The starting design was an antibody Fv, made of a heavy chain (HC) and a light chain (LC) variable domain, directed against a PPC domain-containing protein from Actinomycetes.

Target: MHTTLQNSGPQRDYTVVFDPGEEVVQGLADFARQEELGPASFAAIGGFHGVEIGFYNIDTRGFDHIPFPYDQAEVLSLIGDISPGEDGPTVHGHVVLGCPDGAARGGHLLRGTIRPILIVTVEEMSHAVPSHH

Starting Fv: VH: DVQLQESGPSLVKPSQTLSLTCSVTGDSVTNLHLSWIRKFPGNRLEYMGFVDKEGETYYNPSLKSRISITRDTSKNQYYLDLNSVTTEDTATYYCANRSLSYWGQGTLVTVSA VL: DIVLTQSPATLSVTPGNSVSLSCRASQSVGINLHWYQQKSHESPRLLIKYIPYKASGIPSRFSGSGSGTDFTLSINSVETEDFGMYFCQQQGEWPFTFGGGTKLEIK

Co-folded model of the target and the binder:
């Protein structure tokens, strides 16, 4: 994971580039902990080899795992936020994955292993973000 | 855990340069965003400036002509130089990270003839 | 520069009672307001970061609220170890600035 500080202003801007085999949810949490990141938004494109996506079930207040039948996925869109907390940063992302046949599948990103690269832009926010479900 | 320790003179004469060292343990200065803060008599705090992990410096405009923050990556230290001090620069000086979540113990510097 | 005005300057309280400390910003800082405690002969201690988040290890009796320009630190059932200075600090705009402080003292 390679991190570039693009702007050290009052709210910081970063580019975070993940290498093959790294995991994005834990990686963004580790990055946010190291940088002591305030509330932030992120967007990314790239590729996964191994991905877990979910659908938030309002009745159970938990995630139903959505099967993803391919080894490789194009990350067409990964958008989310990072929130500070007493127990460390929380990463919430929603993803759209391109399949080999050109179909799209998506959901809440639970886990994503990078291959060959994922490029993430991270922006700290000056205002509270509404709760993300 | 990152730990910060200030060192330097406790007495500086007016018109001289105040020079302080912060020794950093637990991580490299190249991975951290590091700051200097001072507390005046009467409990007023001032954020003097910081150096980001890339080595770029940001100074409080009230001090920018007098302040310099530098690093020595081989010693894992960073420094404060404050030029042309007056008695109004008498304060307790702290090193800290940029977000002020951890601080050194502080060192009192008196500017007096 | 953003001016942070803390009130009251001094607050006398009997342990066990609850208090509220005010911080008012001259212009909006959003949620980029932090609270620090400083006891005599100690370094400042982070209590609240990016309103309303508590720092790790801070007792549940401390809480932060507000947004924009008006902020409050609340201490429910003050304990004897809580006496000292309290500072608000903004990181919404450079240069980052502190309030003048509130001294919490035993009545």
């Amino acid at each position: 994971m390679h991190t570039t500080l693009q702007n050290s202003g009052p709210q910081r801007d970063y580019t975070v580039v993940f290498d093959p085999g790294e995991e994005v949810v834990q990686g963004l949490a580790d990055f946010a902990r190291q940088e002591e990141l305030g509330p932030a938004s992120f967007a990314a494109i790239g590729g996964f080899h191994g991905v877990e996506i979910g659908f938030y079930n309002i009745d159970t207040r938990g995630f139903d795992h959505i099967p993803f039948p391919y080894d490789q996925a194009e990350v067409l869109s990964l958008i989310g936020d990072i929130s500070p907390g007493e127990d460390g940063p929380t990463v919430h992302g929603h993803v759209v994955l391109g399949c080999p046949d050109g179909a799209a599948r998506g959901g809440h990103l639970l886990r994503g292993t990078i291959r060959p690269i994922l490029i993430v832009t991270v922006e700290e926010m000056s205002h509270a973000v509404p709760s993300h479900h | 855990d990152v730990q910060l320790q200030e060192s330097g003179p406790s007495l500086v004469k007016p018109s001289q340069t105040l020079s302080l060292t912060c020794s950093v343990t637990g991580d490299s200065v190249t991975n951290l965003h590091l700051s200097w803060i001072r507390k005046f008599p009467g409990n007023r705090l001032e954020y003097m400036g910081f150096v980001d992990k890339e080595g770029e410096t940001y100074y409080n405009p009230s001090l920018k002509s007098r302040i310099s923050i530098t690093r020595d990556t081989s010693k894992n230290q960073y420094y404060l130089d404050l030029n042309s001090v007056t008695t109004e620069d008498t304060a307790t000086y702290y090193c800290a990270n940029r977000s002020l979540s951890y601080w050194g113990q502080g060192t009192l510097v008196t500017v007096s003839a | 520069d953003i001016v942070l005005t803390q009130s009251p300057a001094t607050l006398s309280v009997t342990p066990g009672n609850s208090v509220s400390l005010s911080c008012r910003a001259s212009q909006s800082v959003g949620i980029n307001l932090h609270w620090y405690q400083q006891k005599s002969h100690e370094s400042p201690r982070l209590l609240i970061k990016y309103i309303p988040y508590k720092a790790s290890g801070i007792p549940s009796r401390f809480s932060g609220s507000g947004s924009g320009t008006d902020f409050t630190l609340s201490i429910n059932s003050v304990e004897t170890e809580d006496f000292g200075m309290y500072f608000c600090q903004q990181q919404g705009e450079w240069p980052f600035t502190f309030g003048g402080g509130t001294k919490l003292e035993i009545k």

All structures and outcomes here were computed, with each swap's effect inferred from a predicted interface rather than measured. Numbering is sequential along each chain and follows no antibody scheme.

The HC sat against the target's S8–R12 loop and the acidic pair E35 and E36. HC H33 and K53 engaged target E35, HC N97, S99 and S101 hydrogen-bonded to target E36, and HC R98 lay along the loop. The LC reached target P10 and Q11, G38 and P39, P84 and E86, and the S126–A128 stretch. Each candidate was built on, and compared with, the best design so far, called the parent.

The first candidate, LC N32H in CDR-L1, was predicted to be deleterious. Asparagine had hydrogen-bonded to the backbone of target S126, whereas histidine bonded to that of M125. HC D52 lost its packing on target L5 and S8, and LC Q91 its bond to target Q11, so the bulkier ring may have nudged the interface out of register.

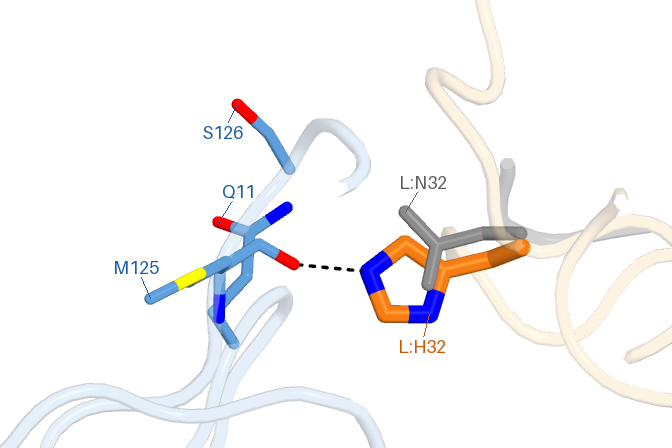
LC N32H near target Q11, M125 and S126, with the old side chain gray, the new one orange and target residues blue. In every panel, a dashed line is a polar contact in that particular model; the text follows the consensus of the predictions, so the two can differ.

HC Y58R, in CDR-H2, was predicted to be neutral. Tyrosine had rested on target S8, while arginine only grazed S8, G9 and P10, and HC R98 lost its bond to the target G9 backbone. Neither contact appeared essential.

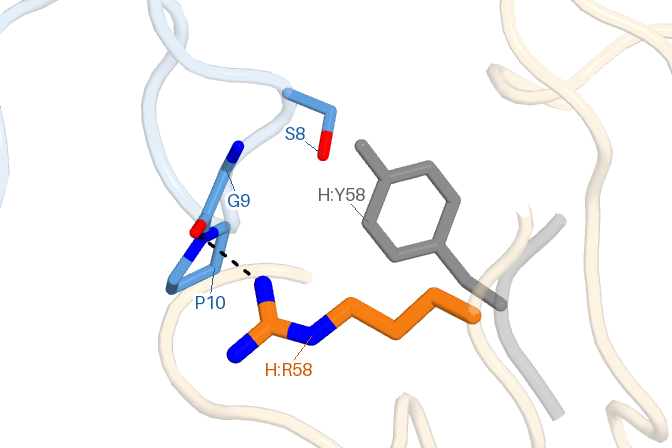
HC Y58R beside target S8, G9 and P10.

Pairing HC K53S with HC Y58I was expected to reduce affinity. Serine, short and uncharged, gave up the lysine's salt bridge to target E35. Isoleucine hardly reached target S8, although HC F50 now packed there. Since position 58 had tolerated arginine, the lost bridge was the likelier cause, but neither swap was tested alone.

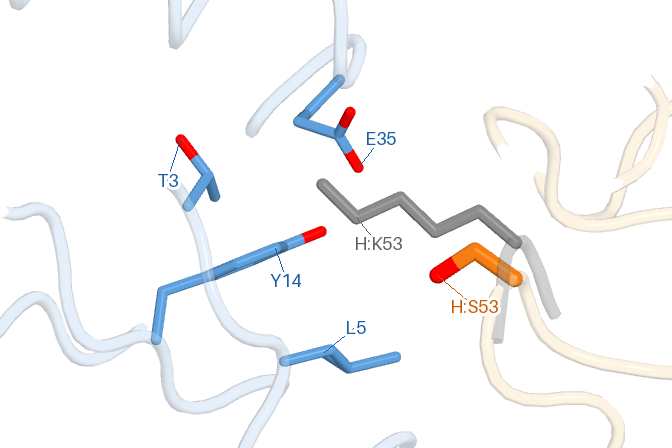
HC K53S with target T3, L5, Y14 and E35.

LC E93I, in CDR-L3, came out about level in the prediction. Isoleucine packed on target P10, which glutamate had only brushed, but the pose shifted. The HC gained contacts with target E35 and E36 and shed others with L5, S8 and G9, so gains and losses may have cancelled.

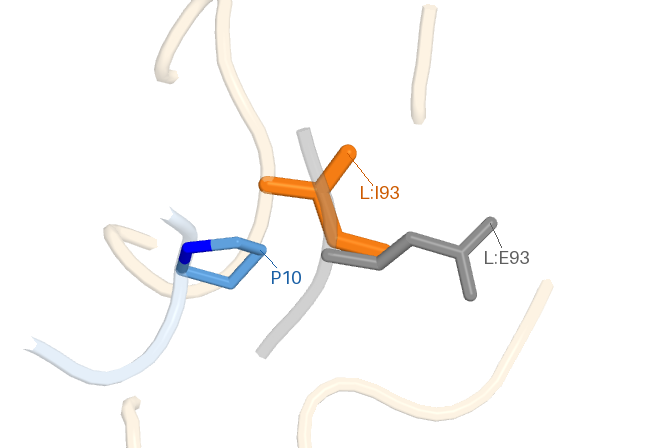
LC E93I next to target P10.

The combination of LC Y50T and LC G92K fell far behind in the prediction. The CDR-L2 tyrosine had covered target G38 and P39, and the CDR-L3 glycine had lain at the edge of target P10 and Q11. The candidate could not be placed reliably on the target. Removing the ring or crowding the glycine's position could each have been responsible.

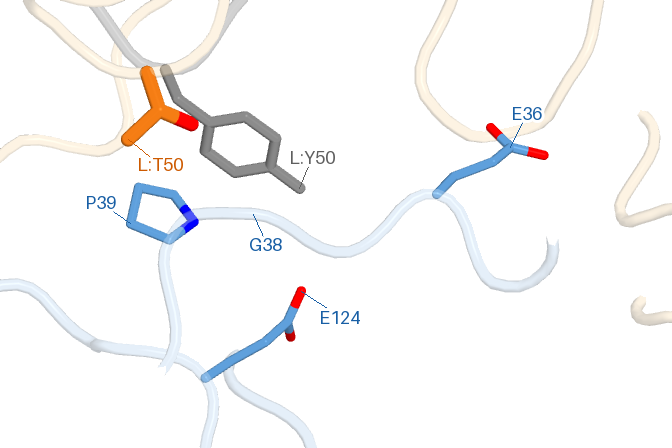
LC Y50T among target E36, G38, P39 and E124.

LC Y50Q with LC S56G was predicted to be deleterious. Glutamine made only glancing contact with target G38 and P39, and glycine lost serine's faint touch on target E86. New hydrogen bonds, from HC K53 to target T3 and LC K49 to the target E36 backbone, did not compensate. Aromatic rings stack well on glycine and proline, which a flexible amide probably could not reproduce.

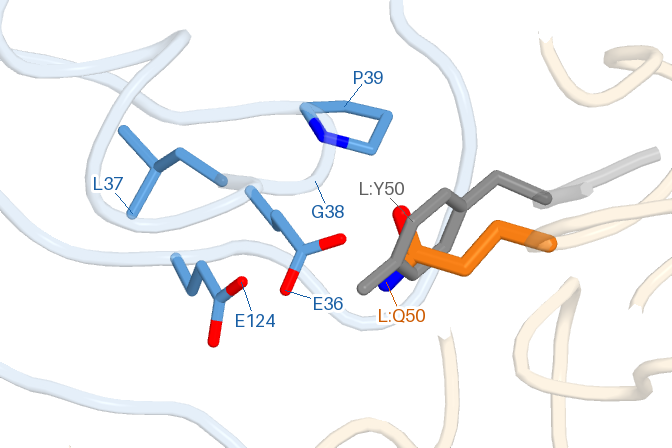
LC Y50Q with target E36, L37, G38, P39 and E124.

HC R98K, in CDR-H3, was expected to reduce affinity sharply. Arginine had hydrogen-bonded to the backbone of target G9 and P10 and packed on target R12 despite their like charges. With lysine, no dependable binding mode emerged. Because the charge was preserved, the flat guanidinium group probably mattered: it can donate hydrogen bonds in several directions and stack against another arginine.

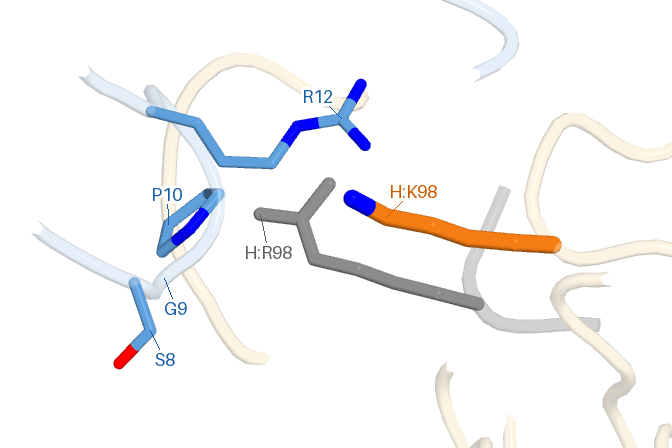
HC R98K beside target S8, G9, P10 and R12.

HC D52H together with HC R98D was predicted to be strongly deleterious. The CDR-H2 aspartate had packed on target L5 and S8, but the altered Fv's placement was too uncertain to assign new contacts. An acid at 98 might seem a natural partner for target R12, yet it is short and cannot donate to backbone carbonyls. The histidine's share of the loss remained unknown.

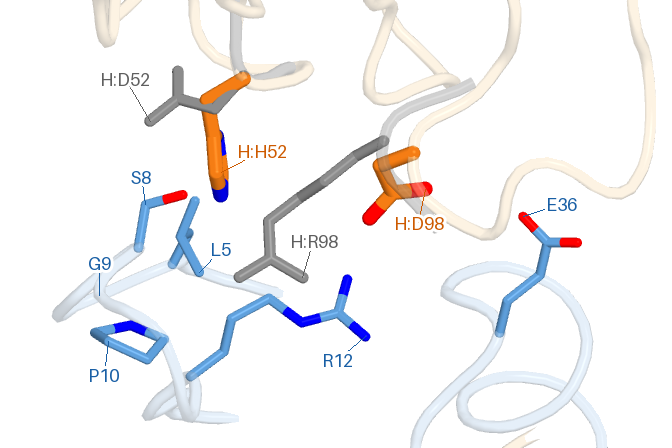
HC R98D and D52H laid onto the parent's pose, with target L5, S8, G9, P10, R12 and E36.

On its own, LC Y50L came out far behind in the prediction. Where tyrosine had lain across target G38 and P39, leucine left no trustworthy pose. Hydrophobicity alone was apparently not enough, and all the replacements tried here lacked the broad, flat ring. The contacts did not explain why the glutamine candidate suffered less.

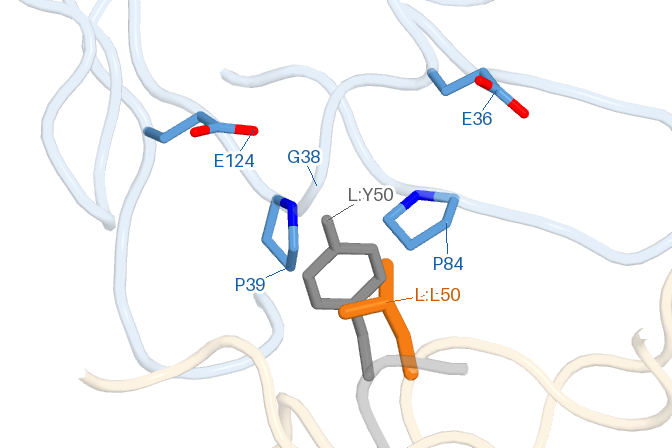
LC Y50L among target E36, G38, P39, P84 and E124.

For LC S56N, in CDR-L2, the predicted effect was neutral. Both small polar residues only skimmed target E86, as befits a position on the rim.

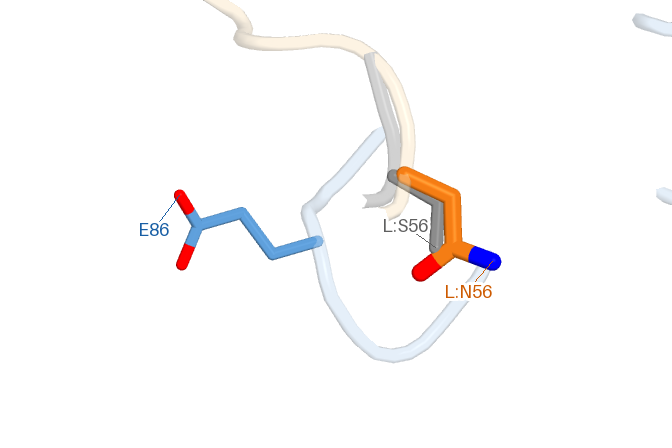
LC S56N near target E86.

HC H33W with LC K54R was expected to enhance affinity. In CDR-H1, tryptophan kept histidine's hydrogen bond to target E35 and added packing on target L5, S8 and R12. In CDR-L2, arginine preserved the salt bridge to target E86. HC Y58 gained a bond to target S8 and LC I31 packed on target S126, while HC D52 lost its packing and HC R98 its bond to target G9. An indole offers more surface while retaining an NH donor, a plausible source of the gain, though the swaps were not separated. This candidate became the parent.

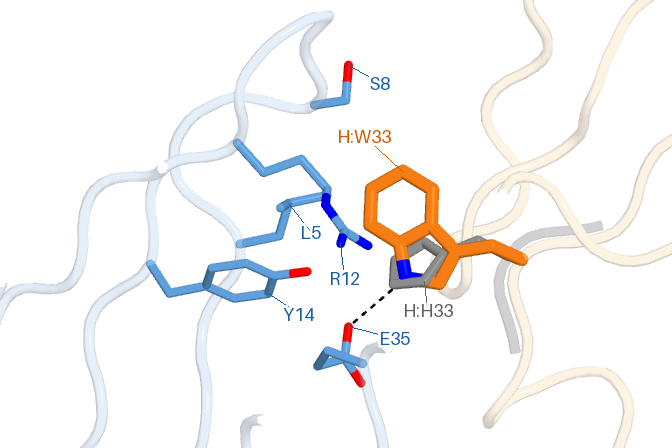
HC H33W with target L5, S8, R12, Y14 and E35.

HC E54Q plus LC Q91S came out ahead in the prediction. The CDR-H2 position still only grazed target L5, and the CDR-L3 position still bonded to target Q11 through its own backbone, which a smaller side chain can do equally well. The contacts therefore did not explain the gain. Both swaps were carried forward.

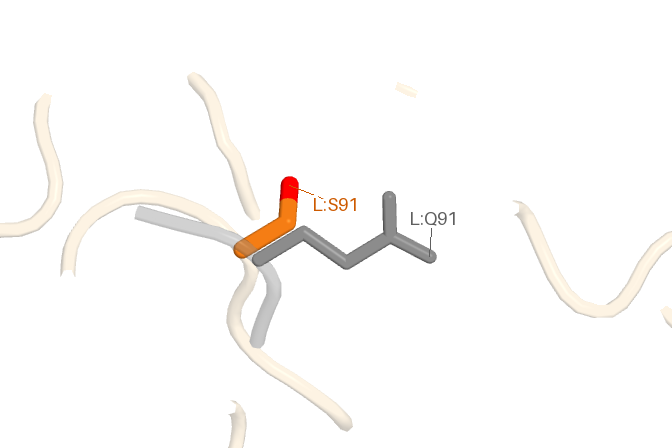
LC Q91S, with no target residue close enough to be drawn.

The CDR-H3 pair HC R98N and HC S99N was expected to reduce affinity severely. Arginine had held target P10 and R12, and serine had bonded to target E36; with the asparagines, the pose became unreliable. This fitted a need for arginine at 98, but left open whether 99 could change.

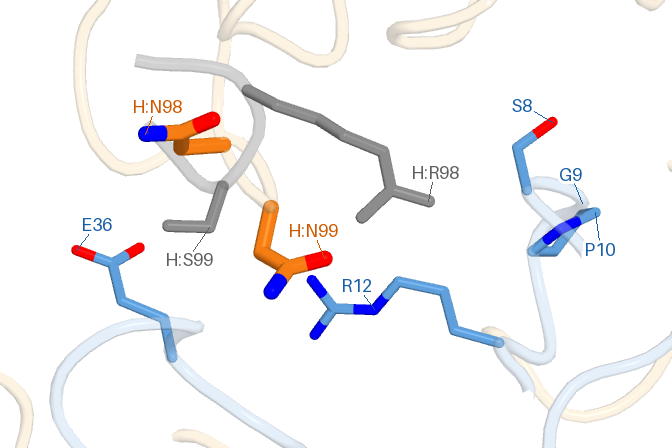
HC R98N and S99N with target S8, G9, P10, R12 and E36.

LC W94Y, in CDR-L3, was predicted to be beneficial. Tryptophan had scarcely met target P10, whereas tyrosine packed on G9 and P10 and hydrogen-bonded to the S8 backbone. HC Y58 let go of target S8, and LC F96 of target P10. The slimmer, hydroxyl-tipped ring seemed to fit this loop better, and the swap joined the parent.

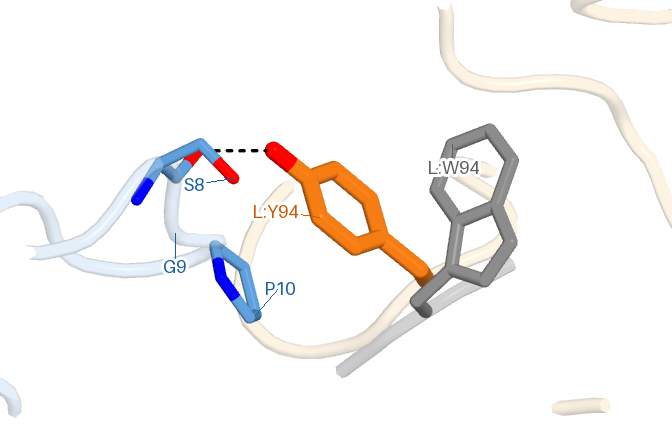
LC W94Y against target S8, G9 and P10.

LC I31V, in CDR-L1, left predicted affinity essentially unchanged. Valine kept the backbone-to-backbone bond with target S126 and the packing on H127 and A128, but no longer packed on P39, M125 or S126. Isoleucine's extra reach apparently added little.

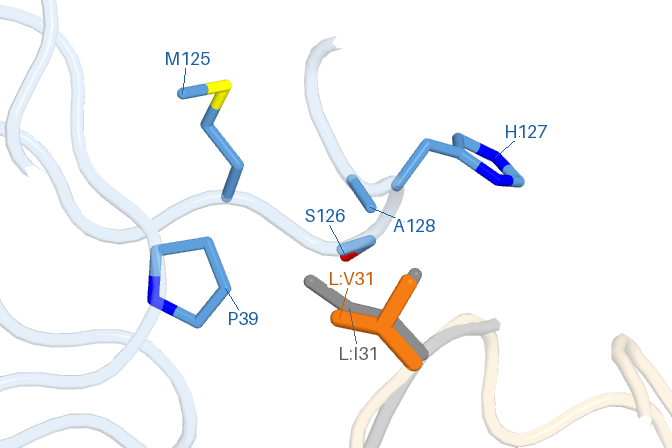
LC I31V with target P39, M125, S126, H127 and A128.

HC D52I was predicted to be neutral. In this parent, aspartate was only just within reach of target L5, and isoleucine did no more. A nonpolar side chain offers little unless it actually becomes buried.

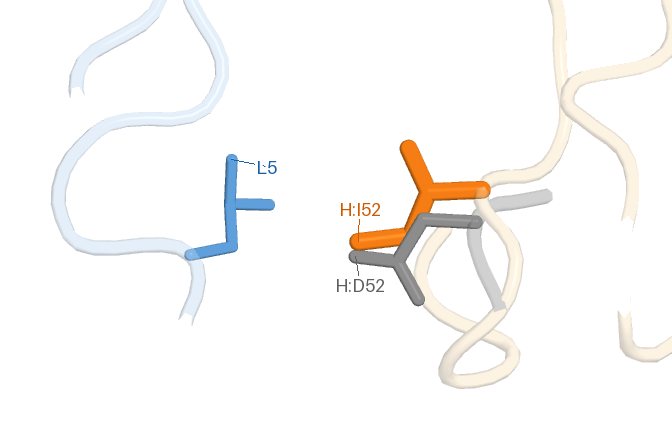
HC D52I near target L5.

LC Y94R came out behind in the prediction. Arginine reproduced tyrosine's contacts with target S8, G9 and P10, but the HC interface changed. HC R98 gained bonds to target E36 and E124 and lost the one to P10, HC W33 lost its bond to target E35, and HC S101 its bond to target E36. Matching the local contacts was not enough, perhaps because another positive charge on this loop displaced HC R98.

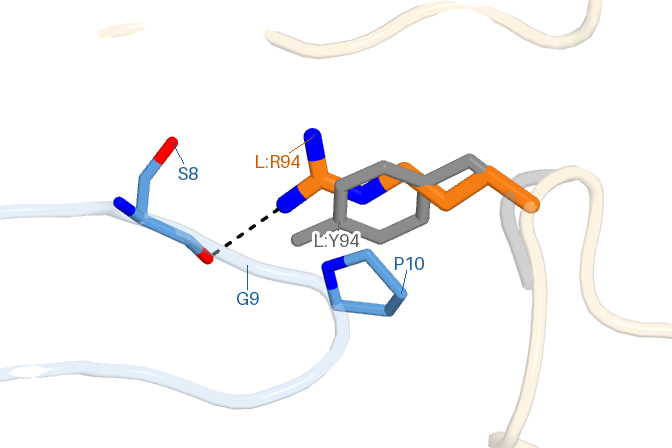
LC Y94R against target S8, G9 and P10.

The best design overall was thus the LC W94Y candidate, which also carried HC H33W, HC E54Q, LC K54R and LC Q91S. It came out far ahead of the starting Fv in the prediction, with a confidently modelled interface.

Final Fv: VH: DVQLQESGPSLVKPSQTLSLTCSVTGDSVTNLWLSWIRKFPGNRLEYMGFVDKQGETYYNPSLKSRISITRDTSKNQYYLDLNSVTTEDTATYYCANRSLSYWGQGTLVTVSA VL: DIVLTQSPATLSVTPGNSVSLSCRASQSVGINLHWYQQKSHESPRLLIKYIPYRASGIPSRFSGSGSGTDFTLSINSVETEDFGMYFCQQSGEYPFTFGGGTKLEIK

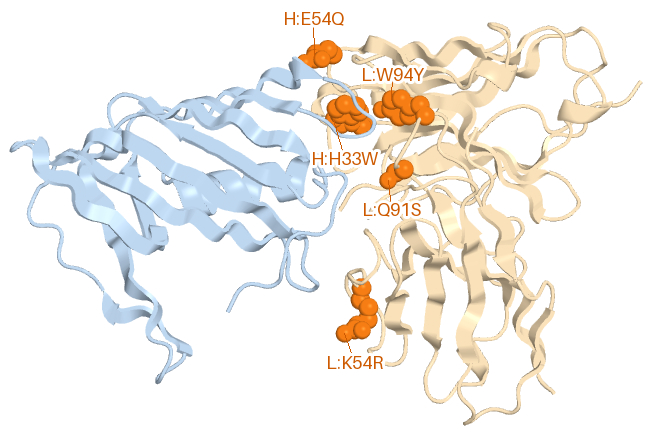
The final complex, with the target pale blue, the Fv pale orange and the side chains that differ from the start as orange spheres.

For this target, the predictions favored arginine at HC 98, against the target P10 backbone and R12, and tyrosine at LC 50, over target G38 and P39. Tyrosine suited LC 94, on target S8–P10, and the best design used tryptophan at HC 33 to combine packing with a bond to target E35. It met the target's acids with positive side chains at HC 53 and LC 54, facing E35 and E86, and with small hydrogen-bond donors at HC 97, 99 and 101 around E36. Asparagine was preferred to histidine at LC 32, while HC 52 and 58 and LC 31, 56 and 93 tolerated the single swaps tried. The predictions argued against replacing HC R98, even with lysine, removing the ring at LC 50, or putting arginine at LC 94.